# Side-chain swaps in a nanobody against a HutD family protein

The surface covered by this nanobody, on a HutD family protein from Cryobacterium, spanned a short helix, several strands and their neighboring loops. It mixed leucines, isoleucines and a tryptophan with charged side chains and exposed backbone.

Target sequence: MSIAAEEDGVDADGVPPRSIRFADLPRQSLDQGRGSAREVWADLDPDLTLRWQLRVLEIKDSTGLLVGPAGTHHFVVGLAGPQVAVRNTESSRVLRRDHVMPVLSATVYFERPKLRPPGASSLIVLTFAAGTEPPEFAIRTTPPDTALAAGTQLLLTLRGTVRVDGVEAAPGTALLLDPNRSHPLQAASAQLLTVHRPGSQPEP

Starting nanobody: QLQLVESGGGLVQAGGSLRLSCTASGSFDRMGWFRQGPGKEREFVAYINVNIDYTYYADSVKGRFTISRDNAKNTLYLQMNSLKSEDTAVYYCAAPDPDPAGSSVWGKGTRVTVSS

The two are predicted to dock like this:
């Protein structure tokens, strides 16, 4: 069980989605002030062991660096602003806004175009302990009248607007969901990023 | 070194109230309370994430206990009402490591005894 979206184990009426606005989150300095990070959610075991965290990062310079502790891996997705690439010892791969990129290294090097682009680039990073089963971290495009399967802990809207149990979500907002039930979506079309419990298979 | 120090434990009659405090030597955004009763394993009691104003409680204490934090004083509280003999335990505050691969920080505990 996670200390995440649940109130009292969720055997009652279910908890409505909790909205988390990125604008309200405190910023931590990243890479000696060359960027920032805001923690959207931290997923904990009942013994307070941190299983994974999801952050919104901003990179301001032509390069950026995320230093995680030894023994962590990441999932990375581009969110907004100028293009960013992830570089490792063998390659440099451009972050897409429609694909999740796994990074099997605690340290992540980010590159932006050689010329200094205007503004910051933003991206989503989910960090987890290597050797554990990470959550399912996926991008999807909703058709009309779809539902998020039981096991879904978190929803971010990348494009478009959705409503879940009467709570509206648009870009710049995450919804913390009751993972013990499915959640009907009300949207015409949207691109979403979802975080699912490990080992739970999404229902259609 | 980062440290957590609990206080406020003591002897109280069933139905009574106590307020536990936990003073941190550093800043922690996520904190929780645990307890260990006689002959039992340590169990989760309550959790707070101050950055998103989120709290979560074990079923056994929901509605009776309230976790809160005074950010200015860097102090975590557990208000315990309607105490039962089952609440007799050593109570610990804890802060998870900010990173998934790290180790949590634990206090030394404060004893609460509920007499009937």
């Amino acid at each position: 069980m996670s200390i995440a979206a649940e109130e009292d184990g969720v055997d009652a009426d279910g908890v409505p989605p909790r909205s988390i606005r990125f604008a309200d989150l405190p910023r931590q300095s990243l890479d000696q002030g060359r960027g920032s990070a805001r923690e959207v959610w931290a997923d904990l075991d009942p013994d307070l062991t941190l299983r994974w965290q999801l952050r919104v990062l901003e990179i301001k310079d032509s390069t950026g660096l995320l230093v995680g502790p030894a023994g962590t891996h990441h999932f990375v997705v581009g969110l907004a602003g100028p293009q960013v690439a992830v570089r490792n010892t063998e390659s440099s791969r451009v972050l897409r806004r429609d694909h999740v990129m796994p990074v099997l290294s605690a340290t992540v090097y980010f590159e932006r175009p050689k010329l200094r682009p205007p503004g910051a680039s933003s991206l989503i990073v989910l960090t987890f302990a290597a050797g554990t089963e990470p959550p399912e971290f996926a991008i999807r495009t909703t058709p009309p009248d779809t539902a998020l399967a039981a096991g879904t802990q978190l929803l971010l809207t990348l494009r478009g607007t959705v409503r879940v149990d009467g709570v509206e979500a648009a870009p710049g907002t995450a919804l913390l969901l009751d993972p013990n039930r499915s959640h009907p979506l009300q949207a015409a079309s949207a691109q979403l990023l979802t975080v699912h419990r490990p080992g739970s298979q999404p229902e259609p | 070194q980062l440290q957590l120090v609990e206080s406020g434990g003591g002897l109280v009659q069933a139905g009574g109230s106590l307020r536990l405090s936990c003073t941190a030597s550093g800043s922690f955004d996520r904190m929780g309370w645990f307890r260990q009763g006689p002959g039992k394993e340590r169990e989760f009691v309550a959790y707070i994430n101050v950055n998103i104003d989120y709290t979560y409680y074990a079923d056994s204490v929901k509605g009776r206990f309230t976790i809160s934090r005074d950010n200015a004083k860097n102090t975590l509280y557990l208000q315990m009402n309607s105490l039962k003999s089952e609440d007799t335990a050593v109570y610990y505050c804890a802060a998870p490591d900010p990173d998934p691969a790290g180790s949590s920080v634990w206090g030394k505990g404060t004893r609460v005894t509920v007499s009937s």

Residues are numbered sequentially along each chain, without an antibody scheme. All structures and binding effects here were computed, and none was measured.

At the start, the binder's Phe34, Phe44 and Tyr47 covered a patch that included target Ile3, Leu44 and Leu48, while its loops reached the surrounding surface. Each trial modified the running best, initially the starting nanobody.

## Trial 1: Tyr54Pro and Ala101Ile

Per the model, Tyr54Pro with Ala101Ile probably lowered affinity sharply. Binder Tyr54 had rested against target Arg18, Trp41 and Leu176, while Ala101 grazed the target loop from Pro69 to Thr72. The variant could not be placed reliably. Losing the aromatic ring was a plausible cause, though neither swap was tested alone.

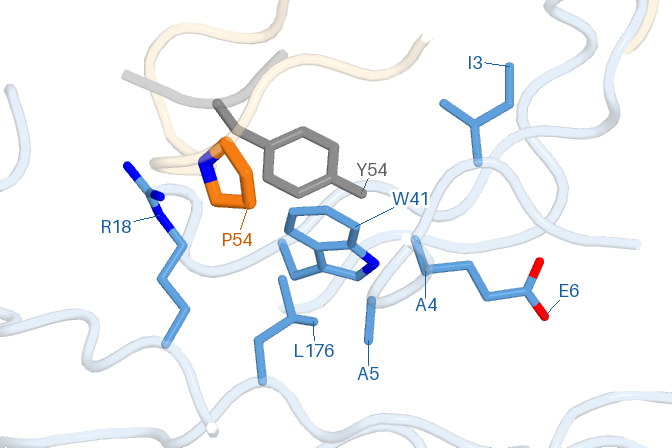
Tyr54Pro overlaid on the earlier pose, with the old side chain gray, the new one orange and target residues, including Arg18, Trp41 and Leu176, blue. Dashes in these pictures mark polar contacts in a single prediction; the description keeps to bonds found in a majority of the models.

## Trial 2: Pro100Asp

Built from the running best, the Pro100Asp variant was the weaker predicted binder. Proline had nestled against target Leu50, Thr127, Phe128 and Ala129, whereas aspartate only brushed target Pro69 and Ala70. New hydrogen bonds elsewhere, to target Gln28 and Ala70, apparently did not repay the lost packing in this background.

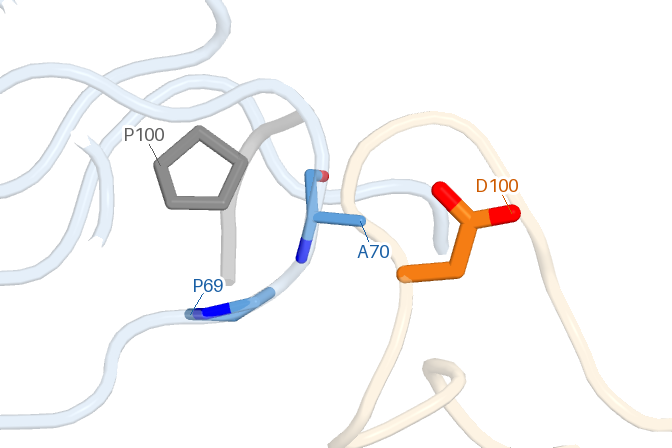
Pro100Asp in the variant's pose, beside target Pro69 and Ala70.

## Trial 3: Asp53Trp

After Asp53Trp, the nanobody was predicted to bind far more loosely. Binder Asp53 had made a backbone hydrogen bond with target Arg18, and the variant had no dependable pose. The bulky indole may have disturbed the turn presenting that backbone.

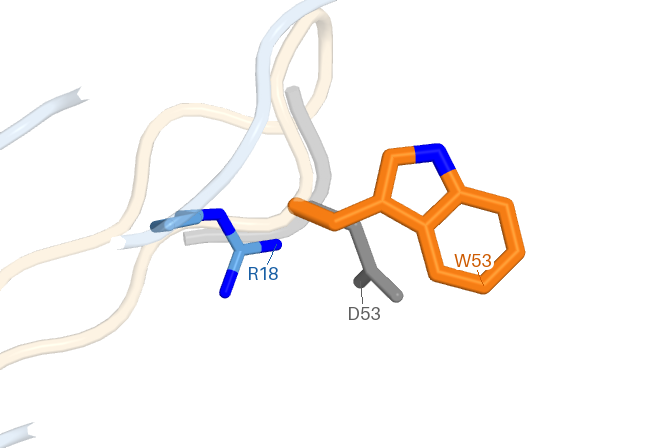
Asp53Trp overlaid on the earlier pose, beside target Arg18.

## Trial 4: Asp53Gly and Pro98Gly

According to the model, Asp53Gly with Pro98Gly probably reduced affinity. Binder Asp53 had bonded to target Arg18, and Pro98 had lightly touched target Leu50 and Gln53. The new contacts were uncertain, but two glycines could have made the loops costlier to order on binding.

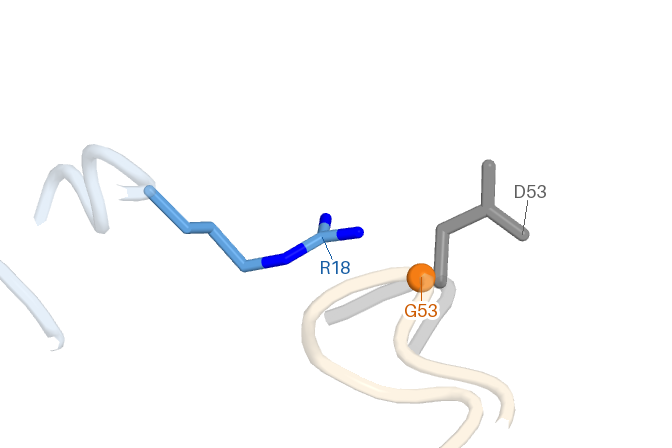
Asp53Gly beside target Arg18.

## Trial 5: Pro96Phe

The Pro96Phe variant was computed to be much weaker than the running best. Binder Pro96 had sat against target Leu44 and Leu48, and no convincing complex emerged with phenylalanine. Leucines generally welcome hydrophobic partners, so the trouble may have been the larger ring or the loss of proline's backbone constraint.

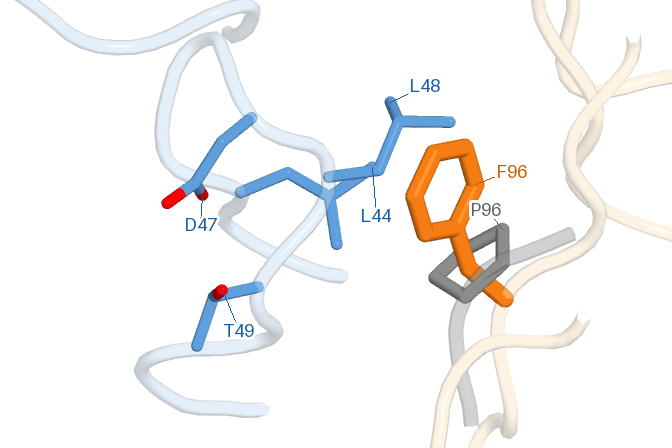
Pro96Phe overlaid on the earlier pose, near target Leu44 and Leu48.

## Trial 6: Pro98Ser

After Pro98Ser, the nanobody was expected to bind about as before. Faint contacts with target Leu50 and Gln53 gave way to a backbone hydrogen bond with Gln53, and binder Pro100 picked up target Trp52. Added flexibility may have offset these gains, and the swap was not kept.

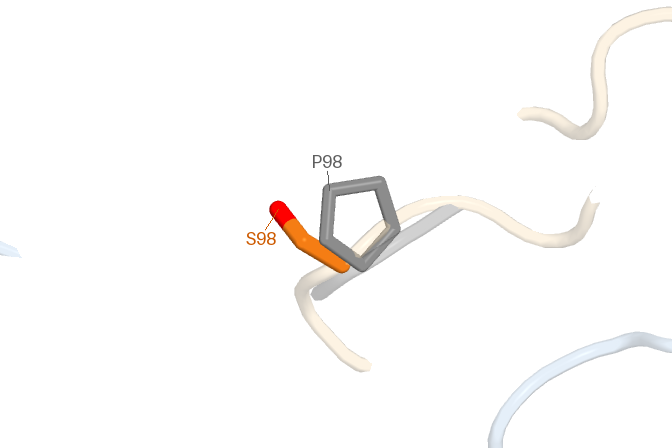
Pro98Ser, with no target residue close enough to be drawn.

## Trial 7: Asp29Gly and Ala101Arg

Per the model, Asp29Gly with Ala101Arg probably cut affinity substantially. Binder Asp29 had only skimmed target Gln28, as Ala101 had the target loop around Ala70. The variant lacked a trustworthy pose, and such light contacts did not explain the loss or show which swap mattered.

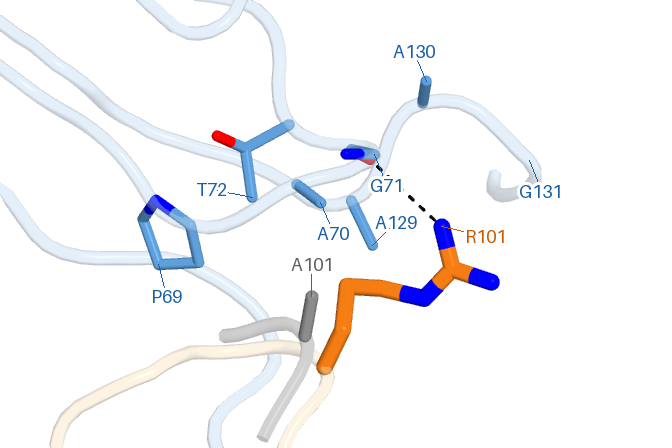
Ala101Arg near target Pro69 to Thr72 and Ala129 to Gly131.

## Trial 8: Tyr54Asp

Made from the running best, the Tyr54Asp variant was by far the weaker predicted binder. Its placement was unresolved, but this trial isolated binder position 54. Although aspartate could in principle pair with target Arg18, that arginine and target Trp41 and Leu176 seemed to prefer a broad ring to lie against.

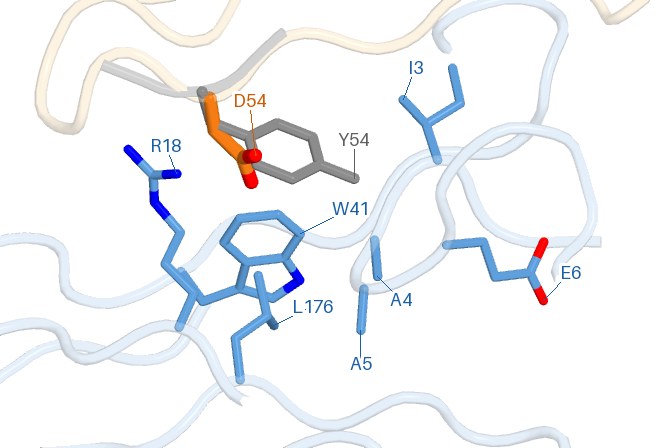
Tyr54Asp overlaid on the earlier pose, near target Arg18, Trp41 and Leu176.

## Trial 9: Asn51Asp

After Asn51Asp, the modelled nanobody likely bound much more loosely. Binder Asn51 had leaned on target Pro26, and the variant found no reliable fit. Aspartate has nearly the same shape, which pointed to the added negative charge or the lost hydrogen bond donor as the cause.

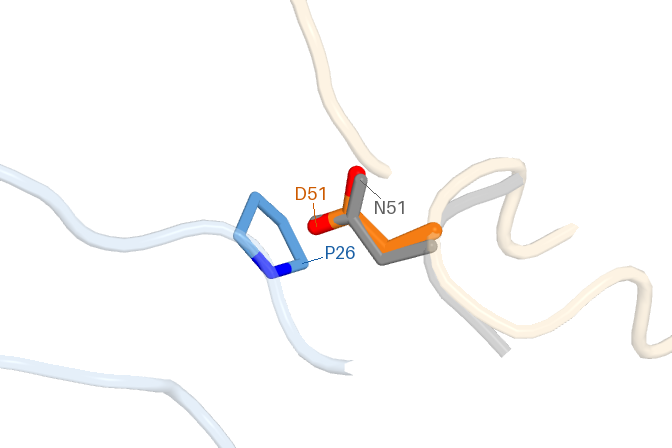
Asn51Asp overlaid on the earlier pose, beside target Pro26.

## Trial 10: Tyr54Arg and Pro100Ser

In the model, Tyr54Arg with Pro100Ser probably weakened affinity greatly. The binder gave up both the tyrosine against target Trp41 and the proline against target Leu50 and Phe128, and its new position was unclear. Repulsion from target Arg18 may have contributed, but the two effects could not be separated.

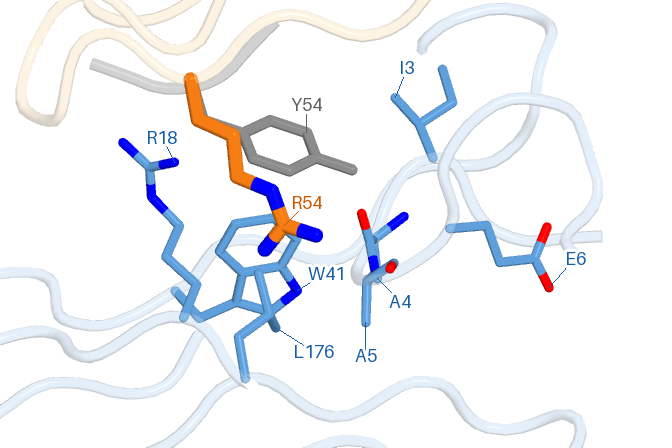
Tyr54Arg overlaid on the earlier pose, near target Glu6, Arg18 and Trp41.

## Trial 11: Asp29Thr

The Asp29Thr variant was predicted to be a weaker binder than the running best. Aspartate had made only glancing contact with target Gln28, and the threonine version could not be positioned with confidence. The contacts left this loss unexplained.

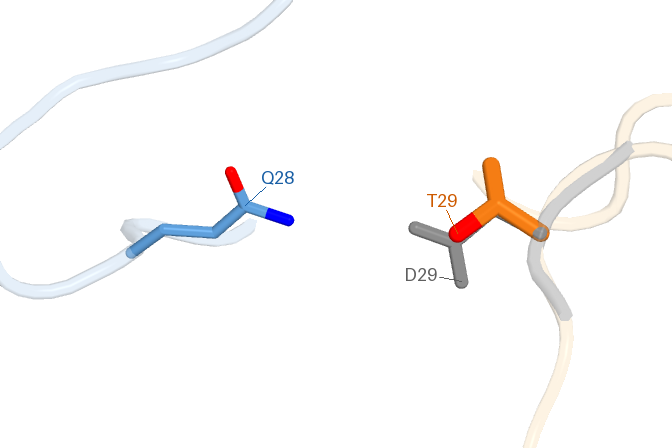
Asp29Thr beside target Gln28.

## Trial 12: Arg30Ile and Asp97Leu

After Arg30Ile and Asp97Leu, binding was expected to be far looser. Binder Arg30 had formed a salt bridge with target Glu39 and lain against Ala42, while binder Asp97 just reached target Leu50. No credible pose remained. Isoleucine cannot offer glutamate a polar partner, a plausible cost, though the leucine may also have hurt.

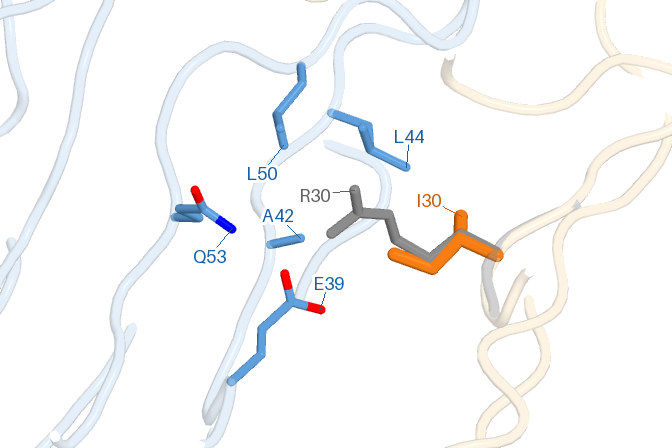
Arg30Ile overlaid on the earlier pose, near target Glu39, Ala42 and Leu44.

## Trial 13: Asp99Thr

Per the model, Asp99Thr probably boosted affinity for the target. Threonine rested on target Pro69 just as aspartate had, but binder Pro100 gained contact with target Thr72, and binder Ala101 formed a backbone hydrogen bond with target Leu50. A neutral, branched side chain may have settled the loop against this largely uncharged patch. The variant became the running best.

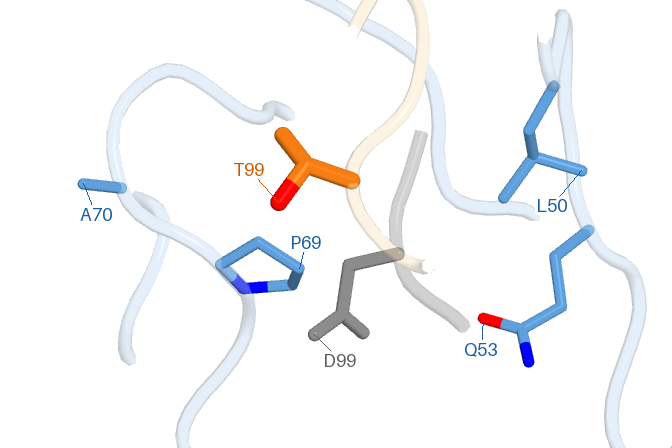
Asp99Thr among target Leu50, Gln53, Pro69 and Ala70.

## Trial 14: Pro100Asn

The Pro100Asn variant, which retained Thr99, was predicted to be neither stronger nor weaker. Proline's packing around target Leu50 and Phe128 disappeared, as did binder Ala101's bond to Leu50, and asparagine merely grazed target Pro69 and Ala70. A new backbone bond from binder Thr99 to target Ala70, plus contacts with target Leu44 and Glu6, may have compensated. The swap was not carried forward.

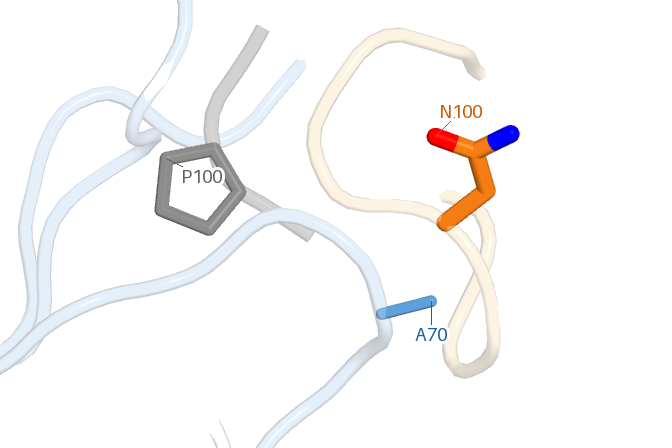
Pro100Asn in the variant's pose, beside target Ala70.

## Trial 15: Asn49His

After Asn49His, the nanobody was computed to bind much more loosely. Binder Asn49 had scarcely touched target Glu39, and the variant had no well-defined pose. That contact explained little, though a larger ring might have crowded the binder's own loops.

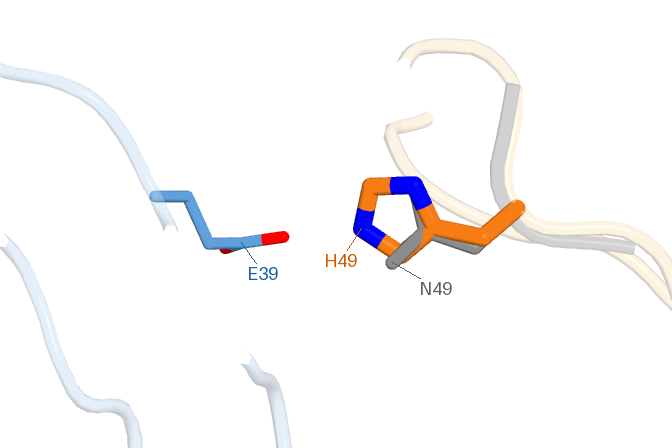
Asn49His overlaid on the earlier pose, beside target Glu39.

## Trial 16: Arg30His and Pro100Asp

According to the model, Arg30His with Pro100Asp probably raised affinity. Binder His30 replaced the salt bridge to target Glu39 with a hydrogen bond, and touched target Leu44 as well as Ala42. Binder Asp100 gave up proline's packing, while its neighbors Thr99 and Ala101 both bonded backbone to backbone with target Ala70.

Pro100Asp had fared worse alone, when binder position 99 was also aspartate. Thr99 may have spared the loop two adjacent negative charges, or histidine may have supplied the gain. Both swaps entered the running best, with the credit unresolved.

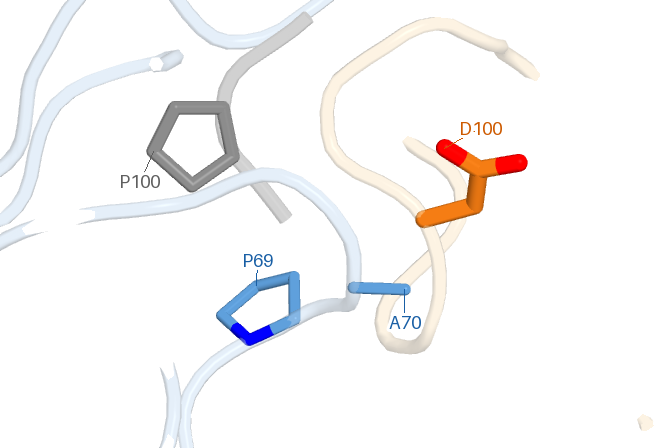
Pro100Asp in the variant's pose, near target Pro69 and Ala70.

## Trial 17: Ile52Val

Built from the running best, the Ile52Val variant was the stronger predicted binder. Valine kept the backbone hydrogen bond to target Arg18 and the packing against target Ile20 and Trp41. It no longer pressed on Arg18, and binder His30 lost contact with target Ala42. The smaller side chain may have fitted more comfortably, although the contacts alone did not explain the gain. The swap was kept.

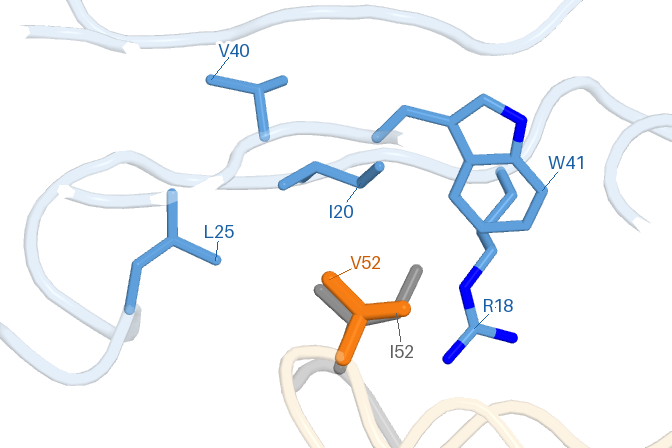
Ile52Val near target Arg18, Ile20 and Trp41.

## What this target wants from a binder

The best design overall carried Arg30His, Ile52Val, Asp99Thr and Pro100Asp. It was predicted to bind far better than the start, through a confidently modelled interface.

Final nanobody: QLQLVESGGGLVQAGGSLRLSCTASGSFDHMGWFRQGPGKEREFVAYINVNVDYTYYADSVKGRFTISRDNAKNTLYLQMNSLKSEDTAVYYCAAPDPTDAGSSVWGKGTRVTVSS

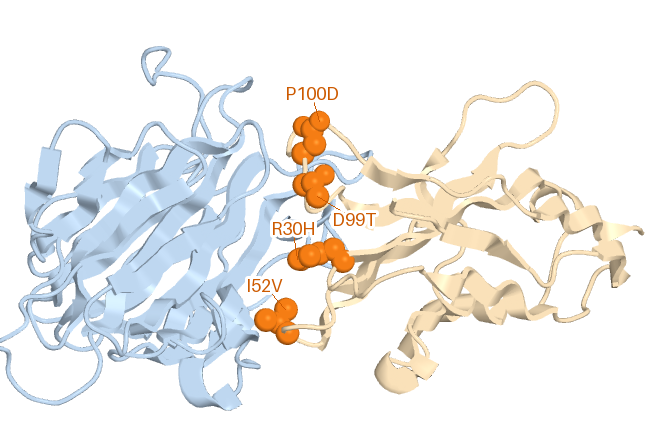
The final complex, with the target pale blue, the binder pale orange and side chains that differ from the start as orange spheres.

The predictions favored hydrophobic side chains of well-matched size: a compact proline at binder position 96 against target Leu44 and Leu48, valine at 52 against target Ile20 and Trp41, and tyrosine at 54 across target Arg18 and Trp41. The binder's Phe34, Phe44 and Tyr47 supplied further packing, though they were never varied.

They also favored hydrogen bond donors facing target Glu39, supplied in the final design by binder His30 and Asn51. Binder Asp29 and Asp53, bonded to target Gln28 and Arg18 respectively, were best left in place, as was binder Asn49. With a neutral threonine at 99, the binder could either pack through Pro100 or carry a polar residue there and pair its backbone with target Ala70.

The predictions disfavored extra bulk at binder positions 49, 53 and 96, negative charge at 51 and 54, and threonine at 29. Large residues at 101, added loop glycines and aliphatic residues at 30 and 97 also looked unfavorable, but were tried only in paired swaps, so those warnings are less certain.